The target is an orphan protein from Gammaproteobacteria, possibly a single domain of it. Its binding site combines a helical face with a neighbouring strand and loops.

Target sequence: MTDFSQLNKSSAKSFNEQKATIKKLMQGREIKCPHCLKAIVLYLPEQSANPGARCAKGCTDIALDFV

Starting nanobody: QVQLVESGGGVVQTGDSLMLSCTVSGHTFSKSTVGWFRQTPRKQREFVAAIHIALDIDIYGNSVKGRFTVSRDNAKNMVYLRMNSLKPEDTAVYFCAVADLSRLPLDNPENYDYWGQGTQVTVSS

Modelled complex:
């Protein structure tokens, strides 16, 4: 379940930022982690048992849930 | 055998709305990405929109963002492209395409495995 309708405004901003990052990565844009400056890599559910968007050092780690 | 059929094209006026449909047959598309592309006679295919079905995440080309919306009906194996505030520059043959295993980037037509025959959209000034 990915129901975000109950999140507060701060959480809604974080969700929107994460979603925007995923959409950019889907379009092939290079995005660097703001902490370690390494590339953020998108792993799709068709390609990985643990789908998400992560940098090599784990500073950025956006989990993708699906049913 | 996978087949895609676009429908809903036609001739409309500037500012009108139109909805295109894409029916995907011969495969369960719930595990794929469906993309919309368009082509005019002089240009390469331009990315319009795509939806990653399992993640329910939609993306748009810059020229259509804010005006076009992609949606889906999994029960009917259909994807829709609602086109609002149409301009003469939107005149093109519109194609849907499906990737059985999504490959990045999703706006690259080379990453799609099956294509429809296209439907013409003409926007009069």
């Amino acid at each position: 379940m990915t129901d975000f309708s109950q999140l507060n405004k701060s959480s809604a901003k974080s969700f929107n930022e994460q979603k925007a990052t995923i959409k950019k990565l889907m379009q092939g844009r290079e995005i660097k982690c703001p902490h370690c400056l390494k590339a953020i890599v998108l792993y799709l559910p068709e390609q990985s048992a643990n789908p998400g968007a992560r940098c090599a050092k784990g500073c950025t780690d956006i989990a993708l849930d699906f049913v | 055998q996978v087949q895609l059929v676009e429908s809903g094209g036609g001739v409309v006026q500037t500012g009108d709305s139109l909805m295109l449909s894409c029916t995907v047959s011969g495969h369960t598309f719930s595990k794929s990405t469906v993309g919309w592309f368009r082509q005019t006679p002089r240009k390469q295919r331009e990315f319009v929109a795509a939806i990653h079905i399992a993640l329910d995440i939609d993306i748009y080309g810059n020229s259509v963002k804010g005006r076009f919306t992609v949606s889906r009906d999994n029960a009917k194996n259909m994807v829709y492209l609602r086109m609002n505030s149409l301009k003469p520059e939107d005149t093109a043959v519109y194609f849907c395409a499906v990737a059985d295993l999504s490959r990045l980037p999703l706006d690259n037509p080379e990453n799609y495995d099956y294509w429809g025959q296209g439907t013409q959209v003409t926007v009069s000034s």

The nanobody's CDR2 and CDR3 loops meet target Lys23, Met26 and Gln27 on the helix, and target Pro45, Glu46, Leu64 and Phe66 in the loops. Every structure and binding outcome here comes from computation, not experiment.

## Variant 1

Ile57→Leu + Leu104→Val changes a CDR2 residue resting on target Lys23 and Met26 and a CDR3 residue touching target Met26, Leu42 and Leu44. The predicted consequence is strengthened binding, making this the current lead. Leu57 adds target Lys19 and Ile22, while Val104 keeps only Met26. Broader helix coverage or reduced bulk at 104 may help.

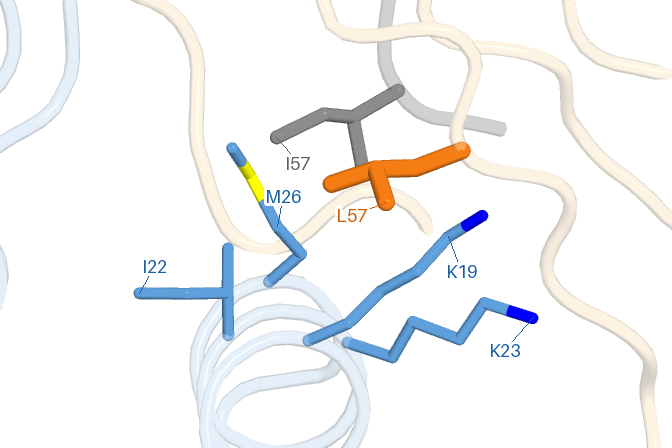
Ile57→Leu, with the old side chain gray, the new orange, and target Lys19, Ile22, Lys23 and Met26 blue. The close-ups each come from a single predicted structure, whose polar contacts are dashed; the text counts only contacts that most of the models share.

## Variant 2

His52→Tyr + Leu57→Val + Ser102→Leu alters contacts with the target's Met26 and Phe66, its helix, and its Glu46 backbone, respectively. The computed verdict is greatly reduced binding. No reliable pose emerges, so the cause is unclear, although leucine lacks serine's hydrogen-bonding hydroxyl.

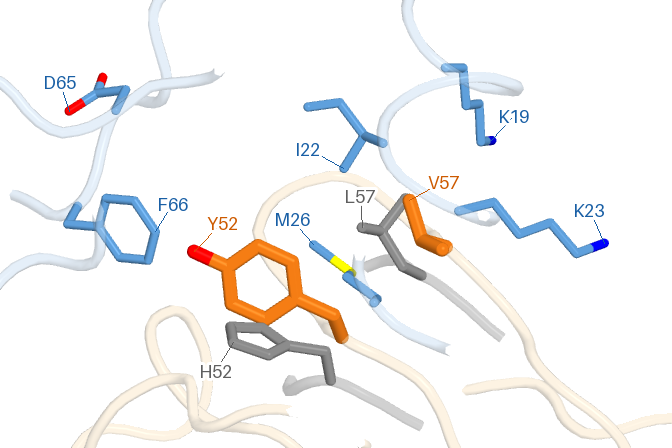
Leu57→Val + His52→Tyr near target Lys19, Ile22, Met26 and Phe66.

## Variant 3

Asp107→Gln + Asn108→Leu replaces an aspartate grazing target Gln27 and an asparagine without a stable partner. Against the current lead, the predicted outcome is a wash, and neither swap is kept. Gln107 hydrogen-bonds to the target Gln27 backbone, without evident net benefit.

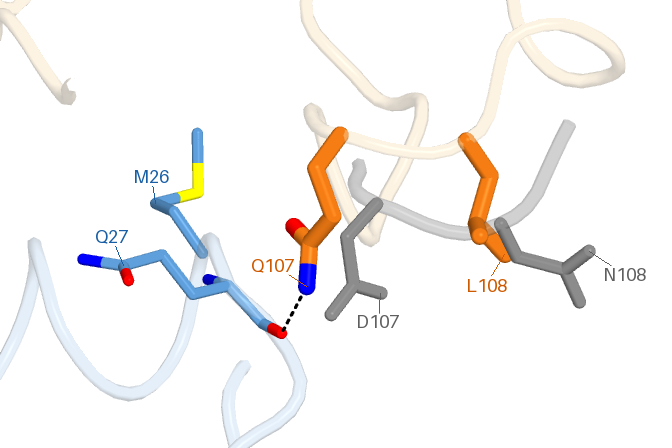
Asp107→Gln + Asn108→Leu beside target Met26 and Gln27.

## Variant 4

Asp58→Pro + Ser102→Glu + Pro105→Gln changes residues that respectively salt-bridge to target Lys23, hydrogen-bond to Glu46 and lean on Gln27. The modelled consequence is much weaker binding, with no dependable placement. Proline lacks aspartate's charge and backbone NH, and Glu102 may repel target Glu46.

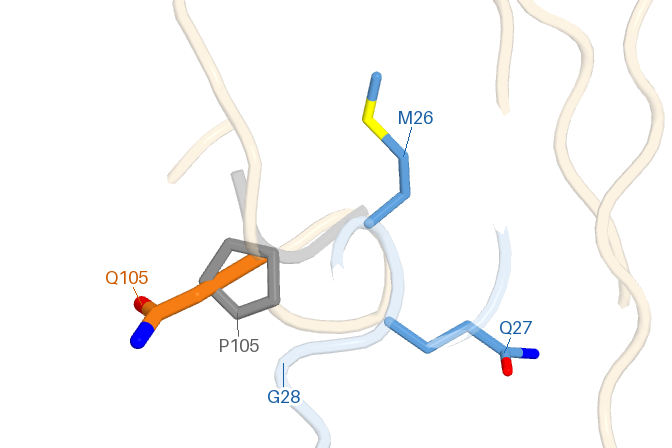
Pro105→Gln, overlaid on the earlier pose, near target Met26, Gln27 and Gly28.

## Variant 5

Leu101→Ser + Ser102→Lys + Asp113→Ser replaces the leucine on target Pro45 and Phe66, the serine bonded to target Glu46, and a noncontacting aspartate. The predicted verdict is reduced binding. Ser101 finds no lasting partner and Lys102 lies against target Gln47, suggesting a looser hold on these loops.

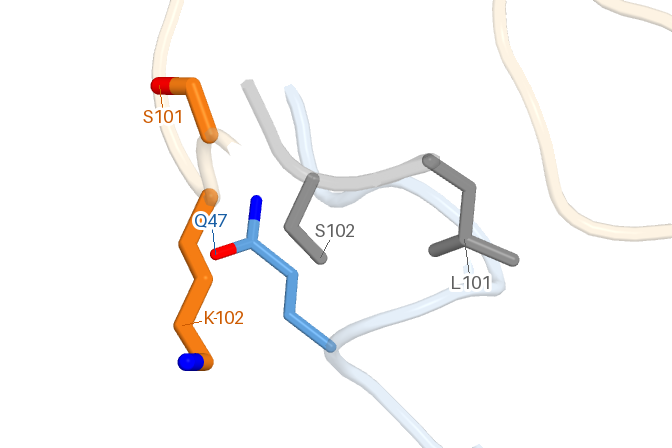
Ser102→Lys + Leu101→Ser near target Gln47, with the old binder overlaid on the new pose.

## Variant 6

Leu55→Tyr + Ile59→Thr affects the leucine against target Leu64 and Phe66 and the isoleucine against target Lys23 and Gln27. The computed outcome is a large loss relative to the current lead. The pose is uncertain; tyrosine may be too bulky, or threonine too small and polar.

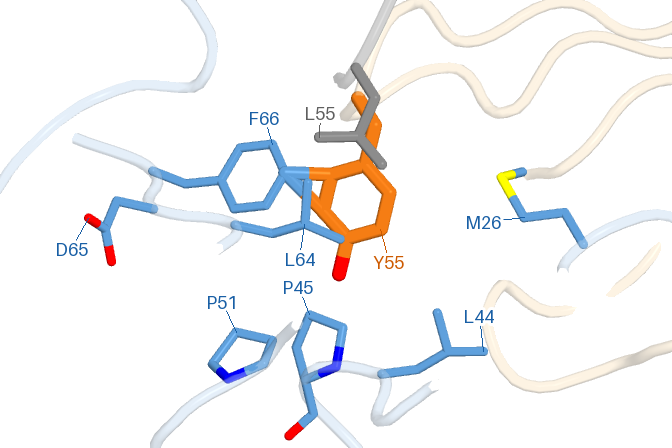
Leu55→Tyr among target Met26, Pro45, Leu64 and Phe66.

## Variant 7

Leu57→Phe + Ile59→Thr changes two side chains lining the target helix from Lys19 to Gln27. The expected consequence is sharply weakened binding, without a trustworthy pose. Thr59 is shared with the previous variant and may contribute, but it is never tested alone.

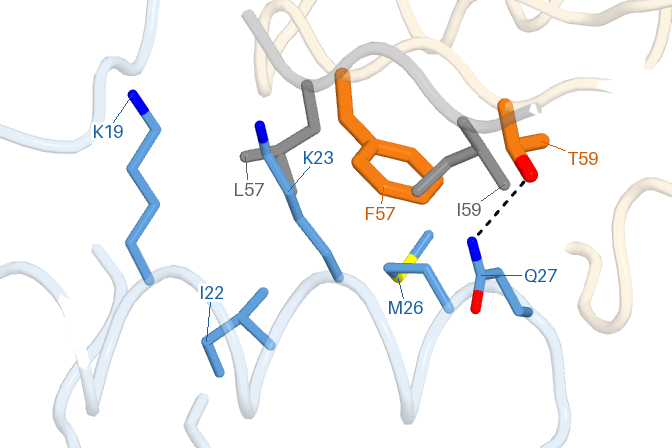
Leu57→Phe + Ile59→Thr along target Lys19, Ile22, Lys23, Met26 and Gln27.

## Variant 8

Lys31→Arg + Leu57→Ile + Asp107→Gln changes a noncontacting CDR1 lysine, the leucine on the target helix and the aspartate brushing target Gln27. The modelled verdict is improved binding, and this becomes the current lead.

Arg31 skims target Pro45, Phe66 and Val67, and Gln107 bonds to the target Gln27 backbone. Ile57 retains target Lys19, Ile22 and Lys23, so that reach does not require leucine. Binder Asp56 gains a salt bridge and backbone hydrogen bond with target Lys19, while binder Asp58 loses its bridge to target Lys23. The new polar contacts may explain the gain, though no single swap can be credited.

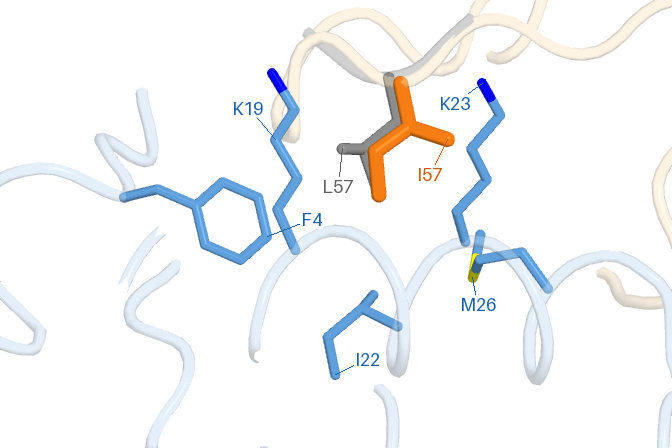
Leu57→Ile beside target Lys19, Ile22, Lys23 and Met26.

## Variant 9

His52→Phe + Leu101→Met replaces the histidine on target Met26 and the leucine on target Pro45 and Phe66. Against the new lead, the predicted outcome is a large loss. Phe52 adds target Phe66, but Met101 moves to target Glu46, binder Leu55 leaves target Phe66, and binder Asp56 loses its salt bridge. The added aromatic contact may displace better ones.

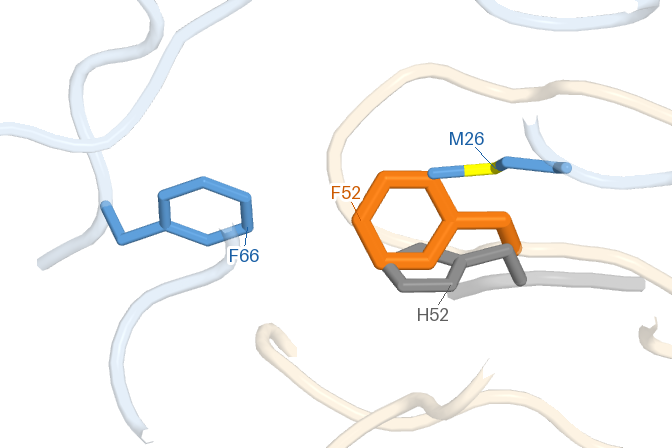
His52→Phe with target Met26 and Phe66.

## Variant 10

Leu55→Asp + Leu101→Met changes both leucines that touch target Phe66. The computed consequence is far weaker binding, with no credible pose. Placing a charge against nonpolar target Leu64 and Phe66 is probably costly, and Met101 may also contribute.

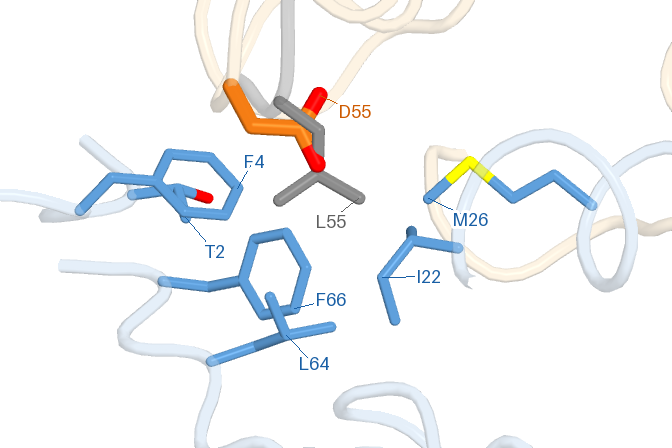
Leu55→Asp near target Ile22, Met26, Leu64 and Phe66.

## Variant 11

Leu55→Asn + Asp56→Glu + Pro105→Ala alters the partners of the target's Leu64–Phe66 patch, Lys19 and Gln27, respectively. The predicted verdict is severely reduced binding. The complex is too uncertain to explain why, though polar asparagine plausibly suits the hydrophobic patch poorly.

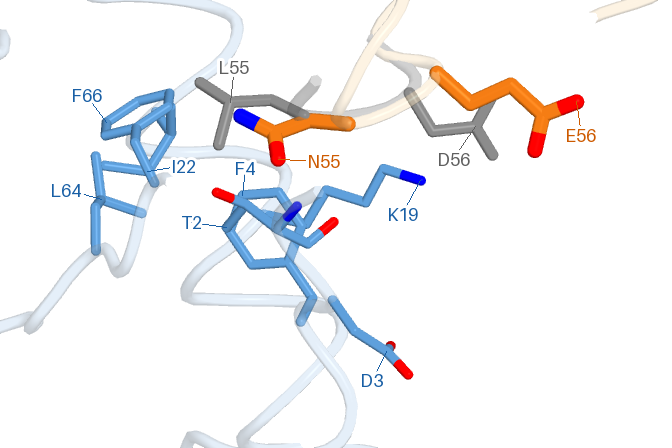
Leu55→Asn + Asp56→Glu, overlaid on the earlier pose, near target Lys19, Leu64 and Phe66.

## Variant 12

Leu101→Trp + Ser102→Tyr + Val104→Leu enlarges residues that together touch target Pro45, Phe66, Glu46 and Met26. The modelled outcome is a heavy loss against the current lead. Trp101 keeps its partners and Leu104 reaches target Leu42 and Leu44, but Tyr102 lacks the bond to the target Glu46 backbone. Extra packing apparently does not ensure a better fit.

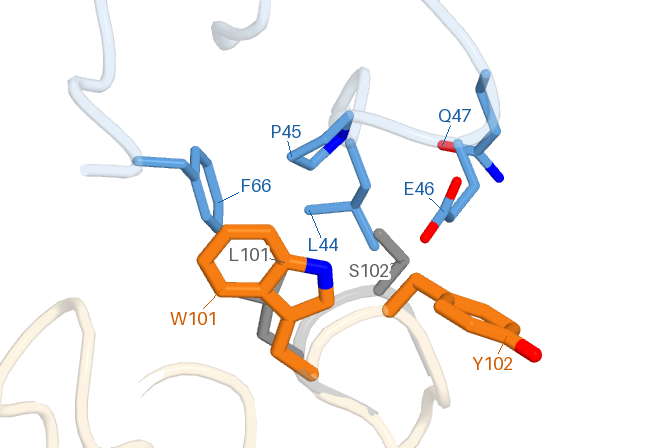
Leu101→Trp + Ser102→Tyr beside target Leu44, Pro45, Glu46 and Phe66.

## Variant 13

Leu55→Phe + Ile57→Phe + Ile59→Leu reshapes the CDR2 surface covering target Leu64, Phe66 and the helix. The predicted consequence is greatly weakened binding, and placement becomes unreliable. All three remain hydrophobic, which suggests that size and branching also matter.

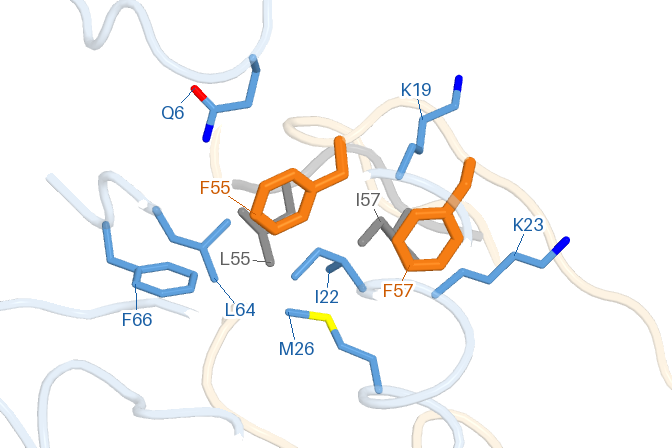
Leu55→Phe + Ile57→Phe near target Lys19, Lys23, Leu64 and Phe66.

## Variant 14

Arg31→Leu + Leu55→Ser replaces the arginine skimming target Pro45, Phe66 and Val67 and the leucine on target Leu64 and Phe66. The computed verdict is much reduced binding. Leu31 grazes target Glu46, Ser55 keeps only target Phe66, and binder Asp56 loses its bonds to target Lys19. Both lost nonpolar cover and lost charge pairing may matter.

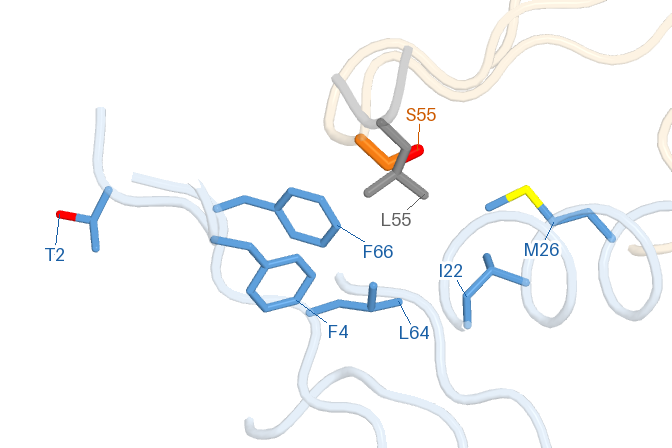
Leu55→Ser among target Ile22, Met26, Leu64 and Phe66.

## Variant 15

Ala54→Val + Asp58→Trp changes the alanine on target Phe66 and the aspartate sharing a backbone hydrogen bond with target Lys23. The expected outcome is a loss relative to the current lead. Both interactions persist and binder Arg31 gains a bond to the target Phe66 backbone, so the contacts do not explain the result.

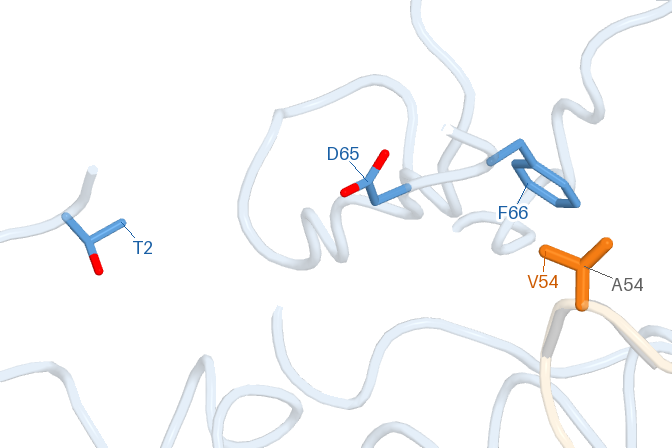
Ala54→Val beside target Thr2, Asp65 and Phe66.

## Variant 16

Ser102→Ile + Pro105→Ile replaces the partners of target Glu46 and Gln27. The modelled consequence is far weaker binding, with no convincing pose. Losing serine's hydroxyl or proline's backbone restraint could unsettle CDR3.

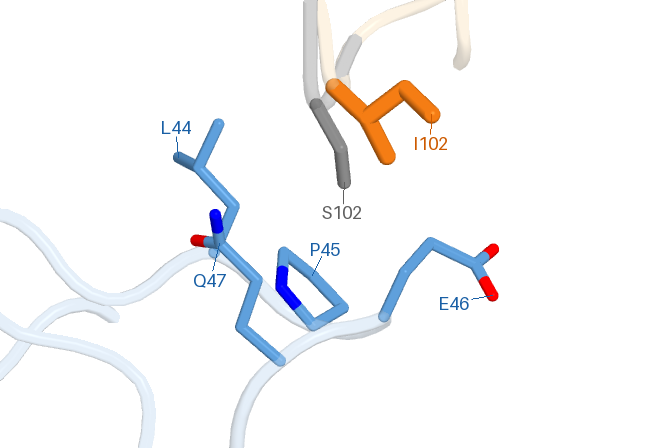
Ser102→Ile near target Leu44, Pro45, Glu46 and Gln47.

## Variant 17

Ile59→His + Leu106→Tyr changes the isoleucine on target Lys23 and Gln27 and the leucine that contacts target Met26 and bonds to it backbone to backbone. The predicted verdict is sharply reduced binding. His59 keeps its partners, but Tyr106 trades target Met26 for Gln27, and binder Val104 also leaves Met26. The larger ring may lift CDR3 off the helix.

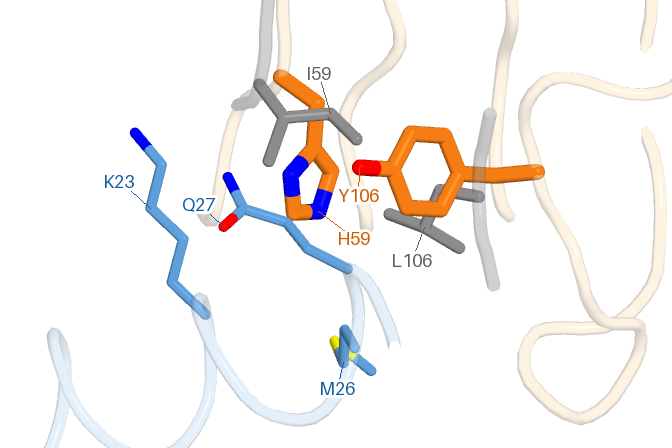
Ile59→His + Leu106→Tyr with target Lys23, Met26 and Gln27.

## Variant 18

Asp56→Asn + Leu101→Glu + Leu106→Val alters the salt bridge to target Lys19, the cover over target Pro45 and Phe66, and a contact with target Met26. The computed outcome is a loss against the current lead. The pose shifts: Val106 keeps its backbone bond, but Asn56 disengages and Glu101 only brushes target Glu46 and Gln47. The forfeited salt bridge and nonpolar cover are plausible causes.

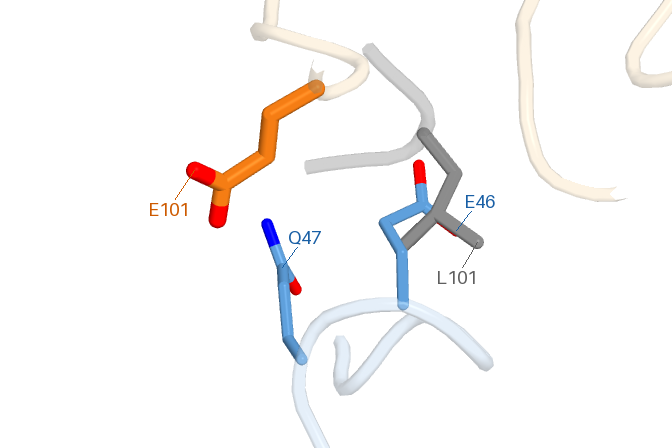
Leu101→Glu near target Glu46 and Gln47, with the old binder overlaid on the new pose.

## Variant 19

Ser102→Asn + Val104→Phe changes the serine bonded to the target Glu46 backbone and the valine on target Met26. The predicted consequence is much weaker binding. Asn102 hydrogen-bonds to target Glu46 and Phe104 adds target Leu42 and Leu44, but binder Leu101 leaves target Pro45 and binder Asp56 loses its salt bridge. Bulk here may disturb contacts elsewhere.

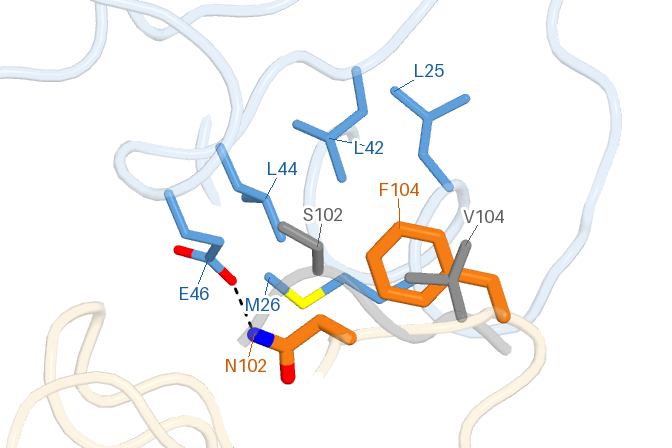
Ser102→Asn + Val104→Phe near target Met26, Leu42, Leu44 and Glu46, with the old binder overlaid on the new pose.

## Final design and target preferences

The best design is variant 8, predicted to bind far better than the start, with moderate confidence in its interface. Because position 57 reverts, its net swaps are Lys31→Arg + Leu104→Val + Asp107→Gln.

Final sequence: QVQLVESGGGVVQTGDSLMLSCTVSGHTFSRSTVGWFRQTPRKQREFVAAIHIALDIDIYGNSVKGRFTVSRDNAKNMVYLRMNSLKPEDTAVYFCAVADLSRVPLQNPENYDYWGQGTQVTVSS

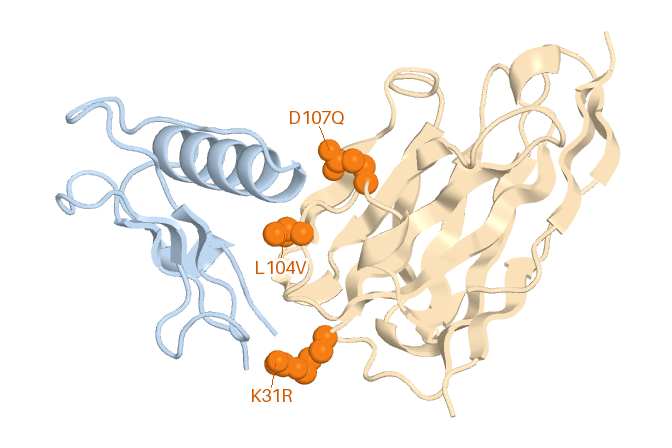
The final complex, with the target pale blue, the binder pale orange, and side chains differing from the start as orange spheres.

The predictions favor medium-sized aliphatic side chains across the interface: binder Leu55 and Leu101 around target Phe66, Ile57 and Ile59 along the target helix, and Val104 and Leu106 joining His52 on target Met26. Around these they favor an acidic binder Asp56 facing target Lys19, a small hydrogen-bonding Ser102 at the target Glu46 backbone, and backbone-mediated bonds from binder Asp58, Leu106 and Gln107 to the helix.

They disfavor polar or charged replacements at binder 55 and 101, larger residues at 102 and 104, and new aromatic rings at the interface, even where these add contacts. Since every variant combines swaps, each positional preference remains an inference.